# Fitting a nanobody to the strands of a RadC-like JAB domain

The surface this nanobody covers belongs to a RadC-like JAB domain-containing protein from Sphingobacterium. It consists mostly of β-strands, where aromatic and aliphatic side chains mix with polar ones, together with loops that carry several aspartates.

Target sequence: MSHFVHTFSISSTVLTKKKEVLDYLNLRVPGILFTAIYLDDHLTYLFVKTKGRVSDLILLLLVQKGIVTQLLNSDVSNGNVDIPIIV

Starting nanobody: QVQLVESGGGLVQAGGSLRLSCAASGFTSNNYIMRWYRQAPGKEREWVAAIHWSSGVTYYADSVKGRFTISRDNAKNTVYLQMNSLKPEDTAVYYCNVKDLSNFDRLTDYWGQGTQVTVSA

Predicted structure:
């Protein structure tokens, strides 16, 4: 069974309303397994792991909520294995 | 292993231009954000610009908007920083960095060695 990980850059304004935004997504996007928000320098990333190919839906919902958002990546993540990149 | 090699630094008069290059190898996915940082003597390292590898989305610090352009050449696995209208305050060591976003529970940074840019009045 394949899962998907969607990576977005989002407005840093989300940091002041993280629970509201994550609750909004969890209620409206089927099959969310995991979410994480990570701040790095002047960029805020949103990672969403899901059962289905729902990146367009997530993007639409974030834009509808007034959050400046860009989809960076949407790839299959094998649900049994998240292999780290070896340096 | 991800490896980064910077080049293109040098001495230039104010108002001039330079193009920095960061040759990259060892990518195993396409979910990377590639970045330029700079550090002037006695100052903290500061972020300058970023480009996401697969999407091509770009970002700029306010201090360089309109003067610097980040770009990439997919065939050469190389990221460029075109620096125009250079000012003495742009003098710094410029570092190429990549952050692997593919494993969100373990984000890993890789750094180049740095290249010196000196802008004379």
């Amino acid at each position: 069974m394949s899962h998907f990980v969607h990576t977005f850059s989002i407005s840093s304004t989300v940091l002041t309303k993280k629970k509201e935004v994550l609750d909004y997504l969890n209620l409206r996007v089927p099959g969310i397994l995991f979410t994480a928000i990570y701040l790095d320098d002047h960029l805020t990333y949103l990672f969403v792991k899901t059962k289905g190919r729902v990146s367009d839906l997530i993007l639409l919902l974030l834009v509808q909520k007034g959050i400046v958002t860009q989809l960076l990546n949407s790839d299959v993540s094998n649900g049994n294995v998240d292999i780290p990149i070896i340096v | 292993q991800v490896q980064l090699v910077e080049s293109g630094g040098g001495l230039v008069q104010a108002g001039g231009s330079l193009r920095l290059s960061c040759a990259a190898s060892g990518f195993t996915s396409n979910n990377y954000i590639m970045r330029w940082y700079r550090q002037a003597p006695g100052k903290e390292r500061e972020w300058v610009a970023a480009i996401h590898w697969s999407s091509g989305v770009t970002y700029y610090a306010d201090s360089v908007k309109g003067r610097f352009t980040i770009s990439r050449d997919n065939a050469k696995n190389t990221v460029y920083l075109q620096m125009n209208s250079l000012k003495p305050e742009d003098t710094a060591v410029y570092y190429c960095n990549v952050k692997d976003l593919s494993n969100f529970d373990r984000l890993t940074d890789y750094w180049g060695q740095g290249t010196q840019v000196t802008v004379s009045a």

The nanobody's CDR1 meets target T7, Y45 and N73 and the loop residues D40 and D41. CDR2 lies over target S9, L43, Q70 and L72, while CDR3 covers target V5, F34, Y38, Y45 and F47.

All structures and effects on binding described here are computational predictions, with no experiment behind them. Each candidate is compared with its parent, the best design up to that point, and substitutions are always in the binder.

## 1. S55→G + L107→P

S55→G + L107→P ranks far worse than the parent. Originally, S55 in CDR2 rests on target L72, and L107 in CDR3 on target Y38 and F47. The candidate cannot be placed reliably on the target. Glycine loosens a backbone and proline restricts it, so either could disturb its loop.

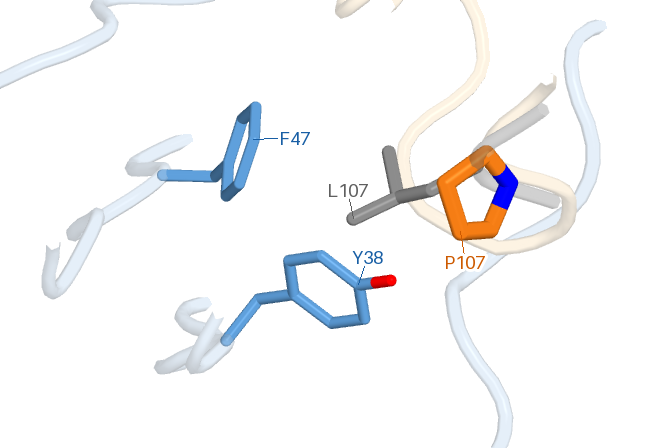
L107→P beside target Y38 and F47, with the old side chain gray, the new one orange and target residues blue. Throughout, dashed lines are the polar contacts of just the one model drawn; the discussion ignores those that don't recur across predictions.

## 2. N31→Y

N31→Y is far inferior by the score. In CDR1, N31 hydrogen-bonds to target T7 and lies against target N73. With tyrosine, no dependable binding arrangement emerges, which suggests that a large ring cannot replace the compact amide.

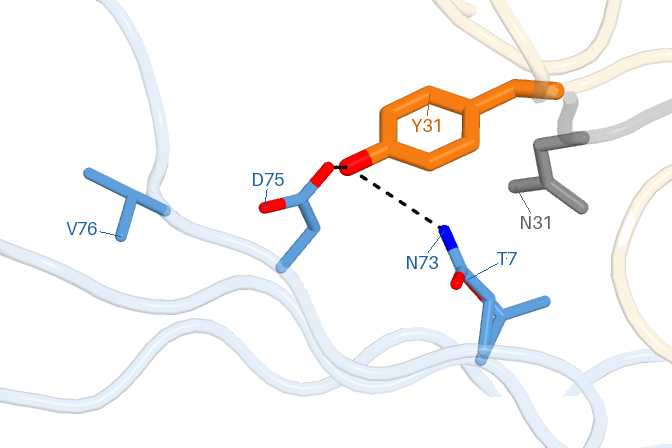
N31→Y with target T7, N73, D75 and V76.

## 3. S29→N + N30→D

S29→N + N30→D ranks about level with the parent and is not kept. Binder position 29 makes no lasting contact in either form. Binder N30 only grazes target N73 and D75, whereas D30 hydrogen-bonds to the first and brings negative charge near the second. The new bond and the repulsion may cancel.

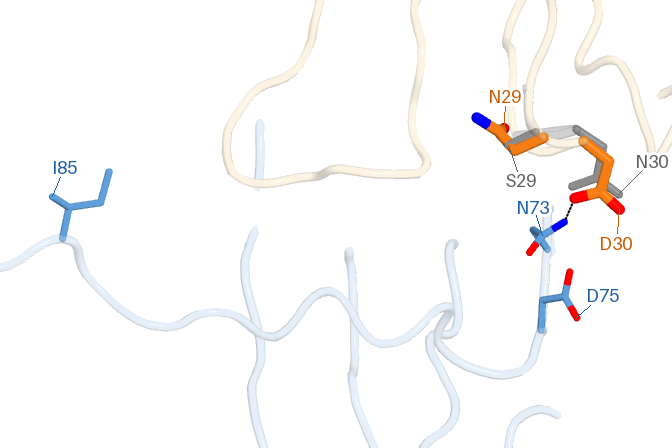
S29→N + N30→D near target N73, D75 and I85.

## 4. N31→S + F104→V

With N31→S + F104→V, the design ranks far worse, and its placement becomes uncertain. Serine may be too short for N31's bond to target T7, while valine offers less surface than the CDR3 ring that meets target V5, F34 and F47. Their separate effects are unknown.

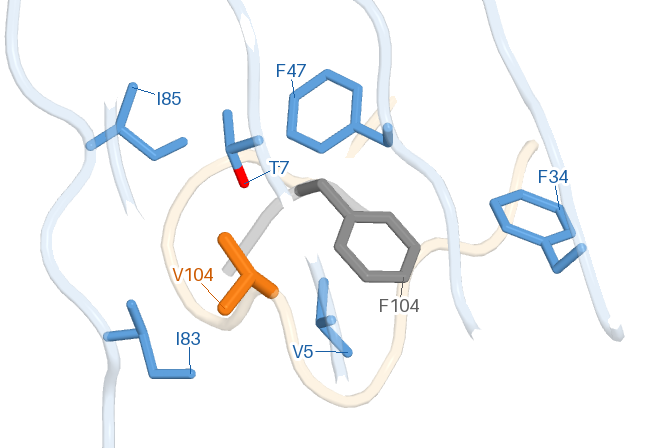
F104→V with target residues including V5, F34 and F47.

## 5. V57→I + D105→R

V57→I + D105→R is superior by the score and becomes the parent. In CDR2, isoleucine keeps valine's contacts with target Q70 and L72 while adding a carbon. In CDR3, D105 has no stable partner, but arginine reaches target I83. Fuller packing at either site could explain the gain.

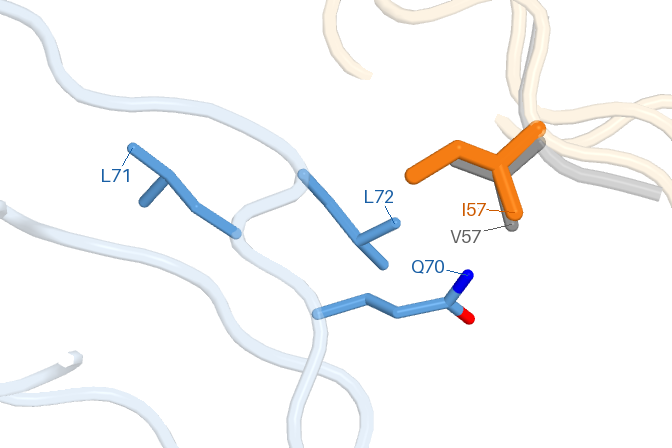
V57→I beside target Q70, L71 and L72.

## 6. L101→E

L101→E ranks far worse. L101 in CDR3 sits against target Y45 and F47, and the glutamate version yields no trustworthy complex. A carboxylate there would probably have to shed water without gaining a compensating partner.

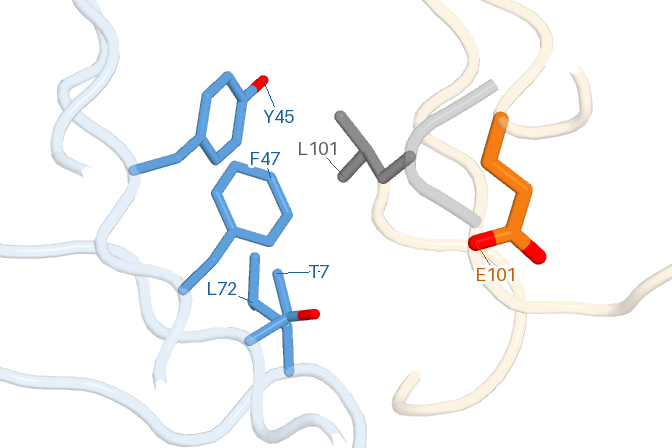
L101→E overlaid on the parent's pose, near target T7, Y45, F47 and L72.

## 7. I33→M

I33→M ranks better and is carried forward with I57 and R105. In the parent, I33 of CDR1 only brushes target L43 and Y45, whereas methionine settles against that tyrosine. Its longer, flexible chain plausibly closes a gap that branched isoleucine leaves open.

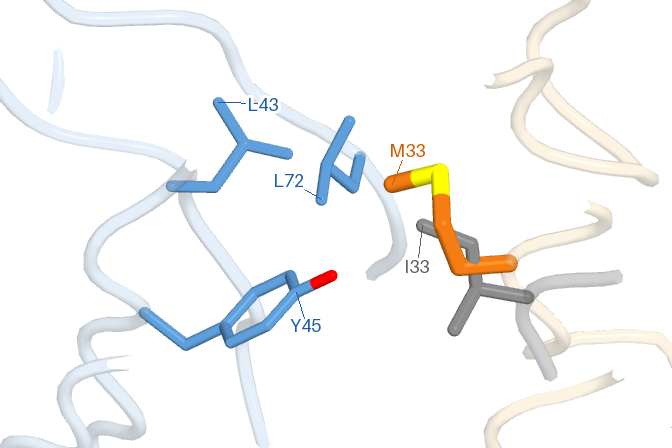
I33→M with target L43, Y45 and L72.

## 8. L101→V

By the score, L101→V is far inferior. Valine still touches target Y45 and F47, so the contacts alone do not explain the drop. Taken with the glutamate result, it suggests that leucine's reach and shape matter as well as its hydrophobicity.

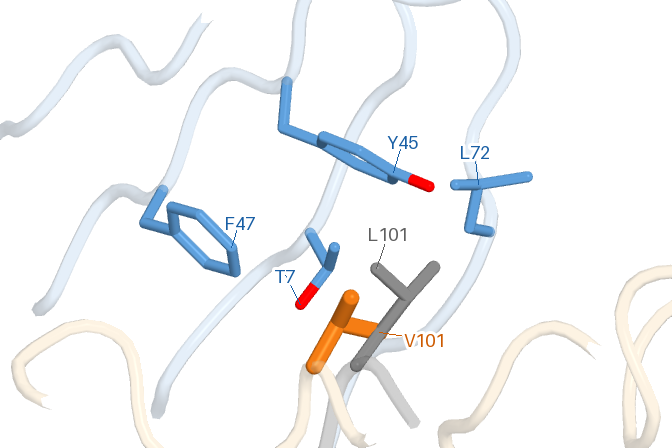
L101→V with target T7, Y45, F47 and L72.

## 9. H52→M

The CDR2 substitution H52→M ranks worse. Both side chains lie on target L72, and binder S54 even gains a hydrogen bond to that residue's backbone. These contacts offer no clear cause for the decline.

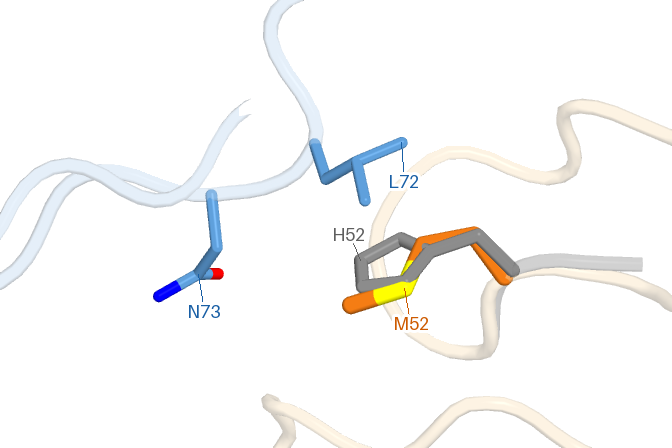
H52→M beside target L72 and N73.

## 10. Y59→V

Y59→V is inferior by the score. Y59 in CDR2 hydrogen-bonds to target S9 and Q70 and leans on target L43, while valine touches target H42 instead. Losing the ring's reach and the hydroxyl's bonds is the likely cost.

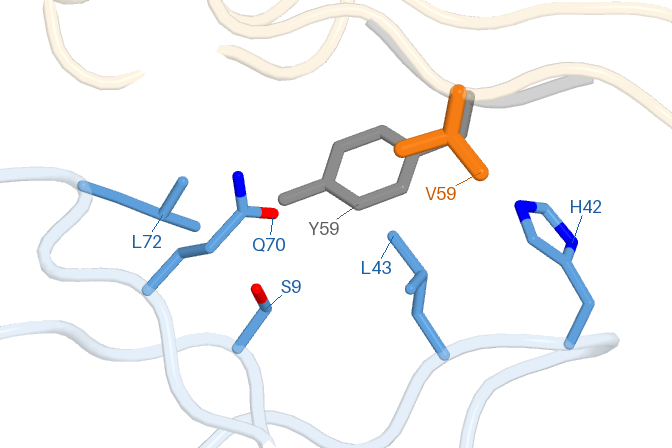
Y59→V among target S9, H42, L43, Q70 and L72.

## 11. N31→H + S55→W

N31→H + S55→W ranks far worse, with no convincing fit to the target. Histidine may disrupt N31's bond to target T7, and tryptophan may crowd target L72 where serine fits. Every replacement tried at binder position 31 accompanies a large drop, though only tyrosine is tested alone.

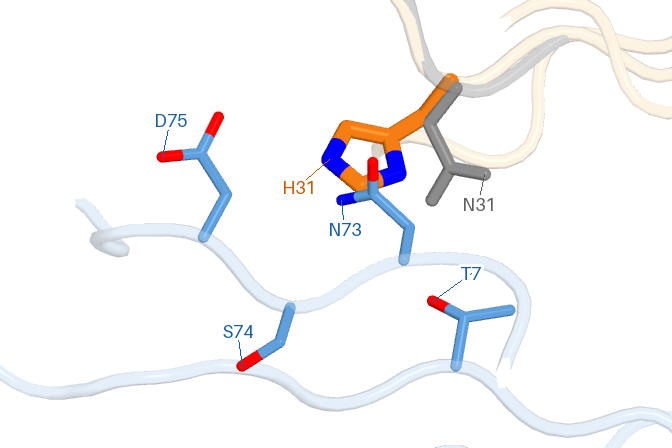
N31→H overlaid on the parent's pose, near target T7, N73, S74 and D75.

## 12. K99→D

The charge reversal K99→D is far inferior by the score. K99 in CDR3 lies against target D40 and Y45, and in the starting design it forms a salt bridge with that aspartate. The candidate has no reliable placement, plausibly because acid would now face acid.

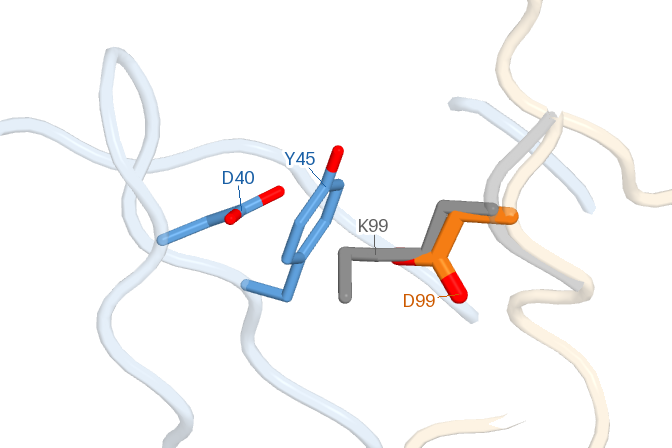
K99→D overlaid on the parent's pose, beside target D40 and Y45.

## 13. R105→E

The charge reversal R105→E leaves the ranking essentially unchanged, so arginine stays. In the current parent, R105 forms a salt bridge with target D82, while glutamate merely skims target I83. That bridge therefore seems dispensable: an attractive contact in a model need not contribute much.

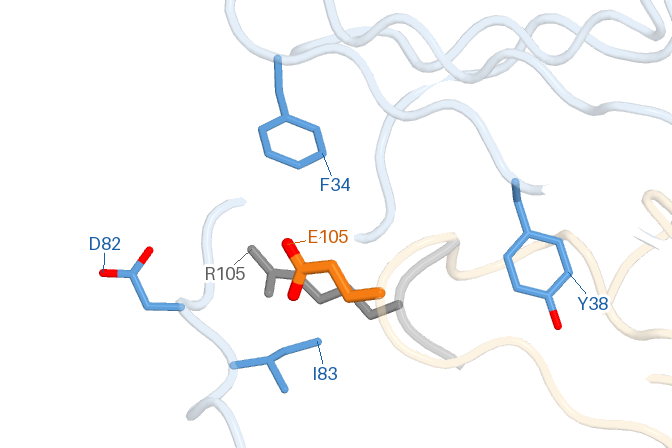
R105→E with target F34, Y38, D82 and I83.

## 14. I57→Q + L107→Q

I57→Q + L107→Q ranks far worse. Binder Q57 still meets target Q70 and L72, but Q107 loses leucine's hold on target Y38 and F47. That lost packing is a plausible cause, although added polarity at position 57 may contribute too.

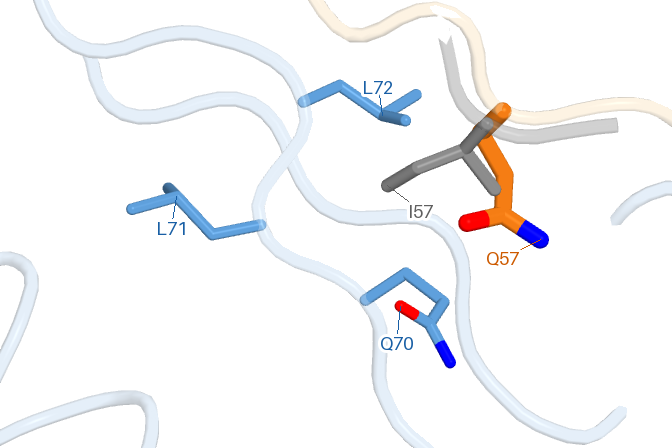
I57→Q beside target Q70, L71 and L72.

## 15. H52→Y

H52→Y proves far inferior by the score. Tyrosine keeps the contact with target L72, but binder Y59 loses its hydrogen bond to target S9. The larger ring may shift neighboring parts of the interface.

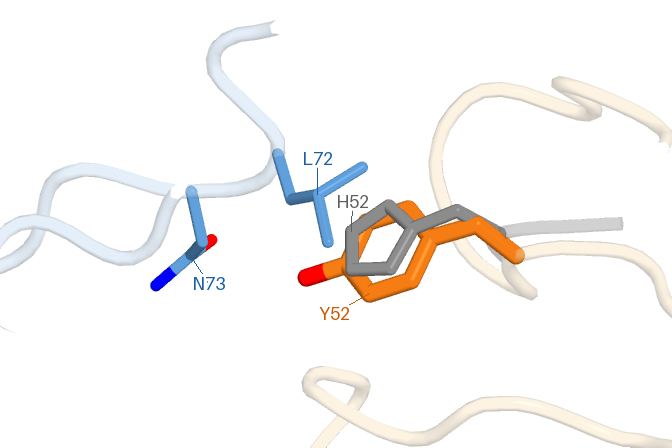
H52→Y beside target L72 and N73.

## 16. R35→I + Y59→F

Together, R35→I + Y59→F rank far worse. R35 in CDR1 forms a salt bridge with target D40 and touches target H42, whereas isoleucine finds no steady partner. Binder F59 rests against target S9, L43 and L72 but lacks tyrosine's hydrogen bonds. Both sites lose polar interactions, so neither can be singled out.

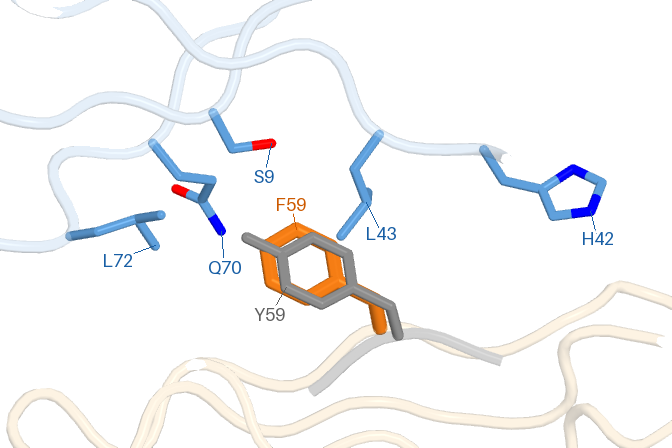
Y59→F among target S9, H42, L43, Q70 and L72.

## 17. H52→F

H52→F ranks far worse. Contact with target L72 persists, but binder N31 loses its hydrogen bond to target T7. Methionine, tyrosine and phenylalanine all touch the same leucine and all fall short, suggesting that histidine's compact, polar ring better suits the surrounding geometry.

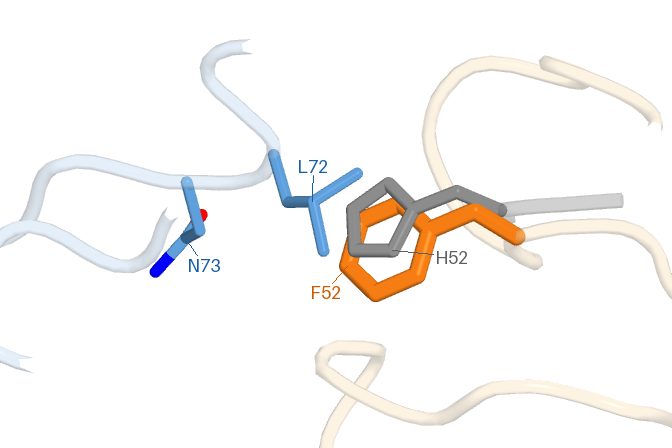
H52→F beside target L72 and N73.

## What this target wants from a binder

The best design is candidate 7, carrying I33→M + V57→I + D105→R. It ranks far better than the start, and its interface is predicted with confidence.

Final sequence: QVQLVESGGGLVQAGGSLRLSCAASGFTSNNYMMRWYRQAPGKEREWVAAIHWSSGITYYADSVKGRFTISRDNAKNTVYLQMNSLKPEDTAVYYCNVKDLSNFRRLTDYWGQGTQVTVSA

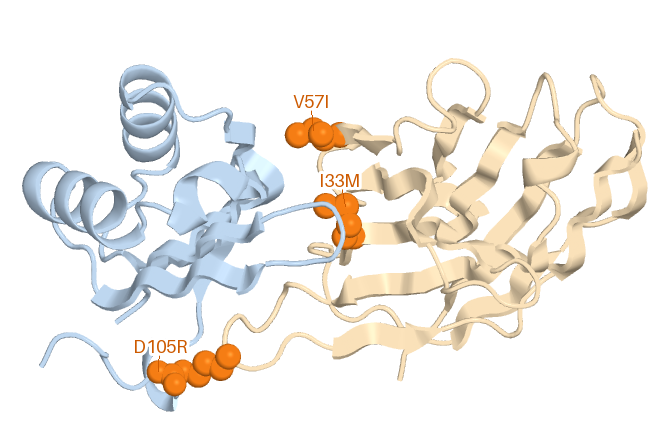
The final complex, with the target pale blue, the binder pale orange and the side chains that differ from the start as orange spheres.

The predictions favor well-fitted hydrophobic side chains over the strands. Binder M33 and L101 meet target Y45, binder L101, F104 and L107 gather around target F47, and binder I57 lies on target L72. The evidence is direct for positions 33 and 101, while 57, 104 and 107 change only in pairs.

Around this packing, they favor specific polar groups on the binder: asparagine at 31 for target T7, histidine at 52 beside target L72, and tyrosine at 59 for target S9 and Q70. Near target D40 they favor positive charge, from binder K99 and probably R35. The binder's framework residues Y37 and W47 also meet that loop but are untested, and position 105 tolerates either charge.

The changes to avoid, by these predictions, are acids at binder positions 99 and 101, shortening to valine at 59 or 101, a bulky ring at 31, and larger or more hydrophobic replacements for H52.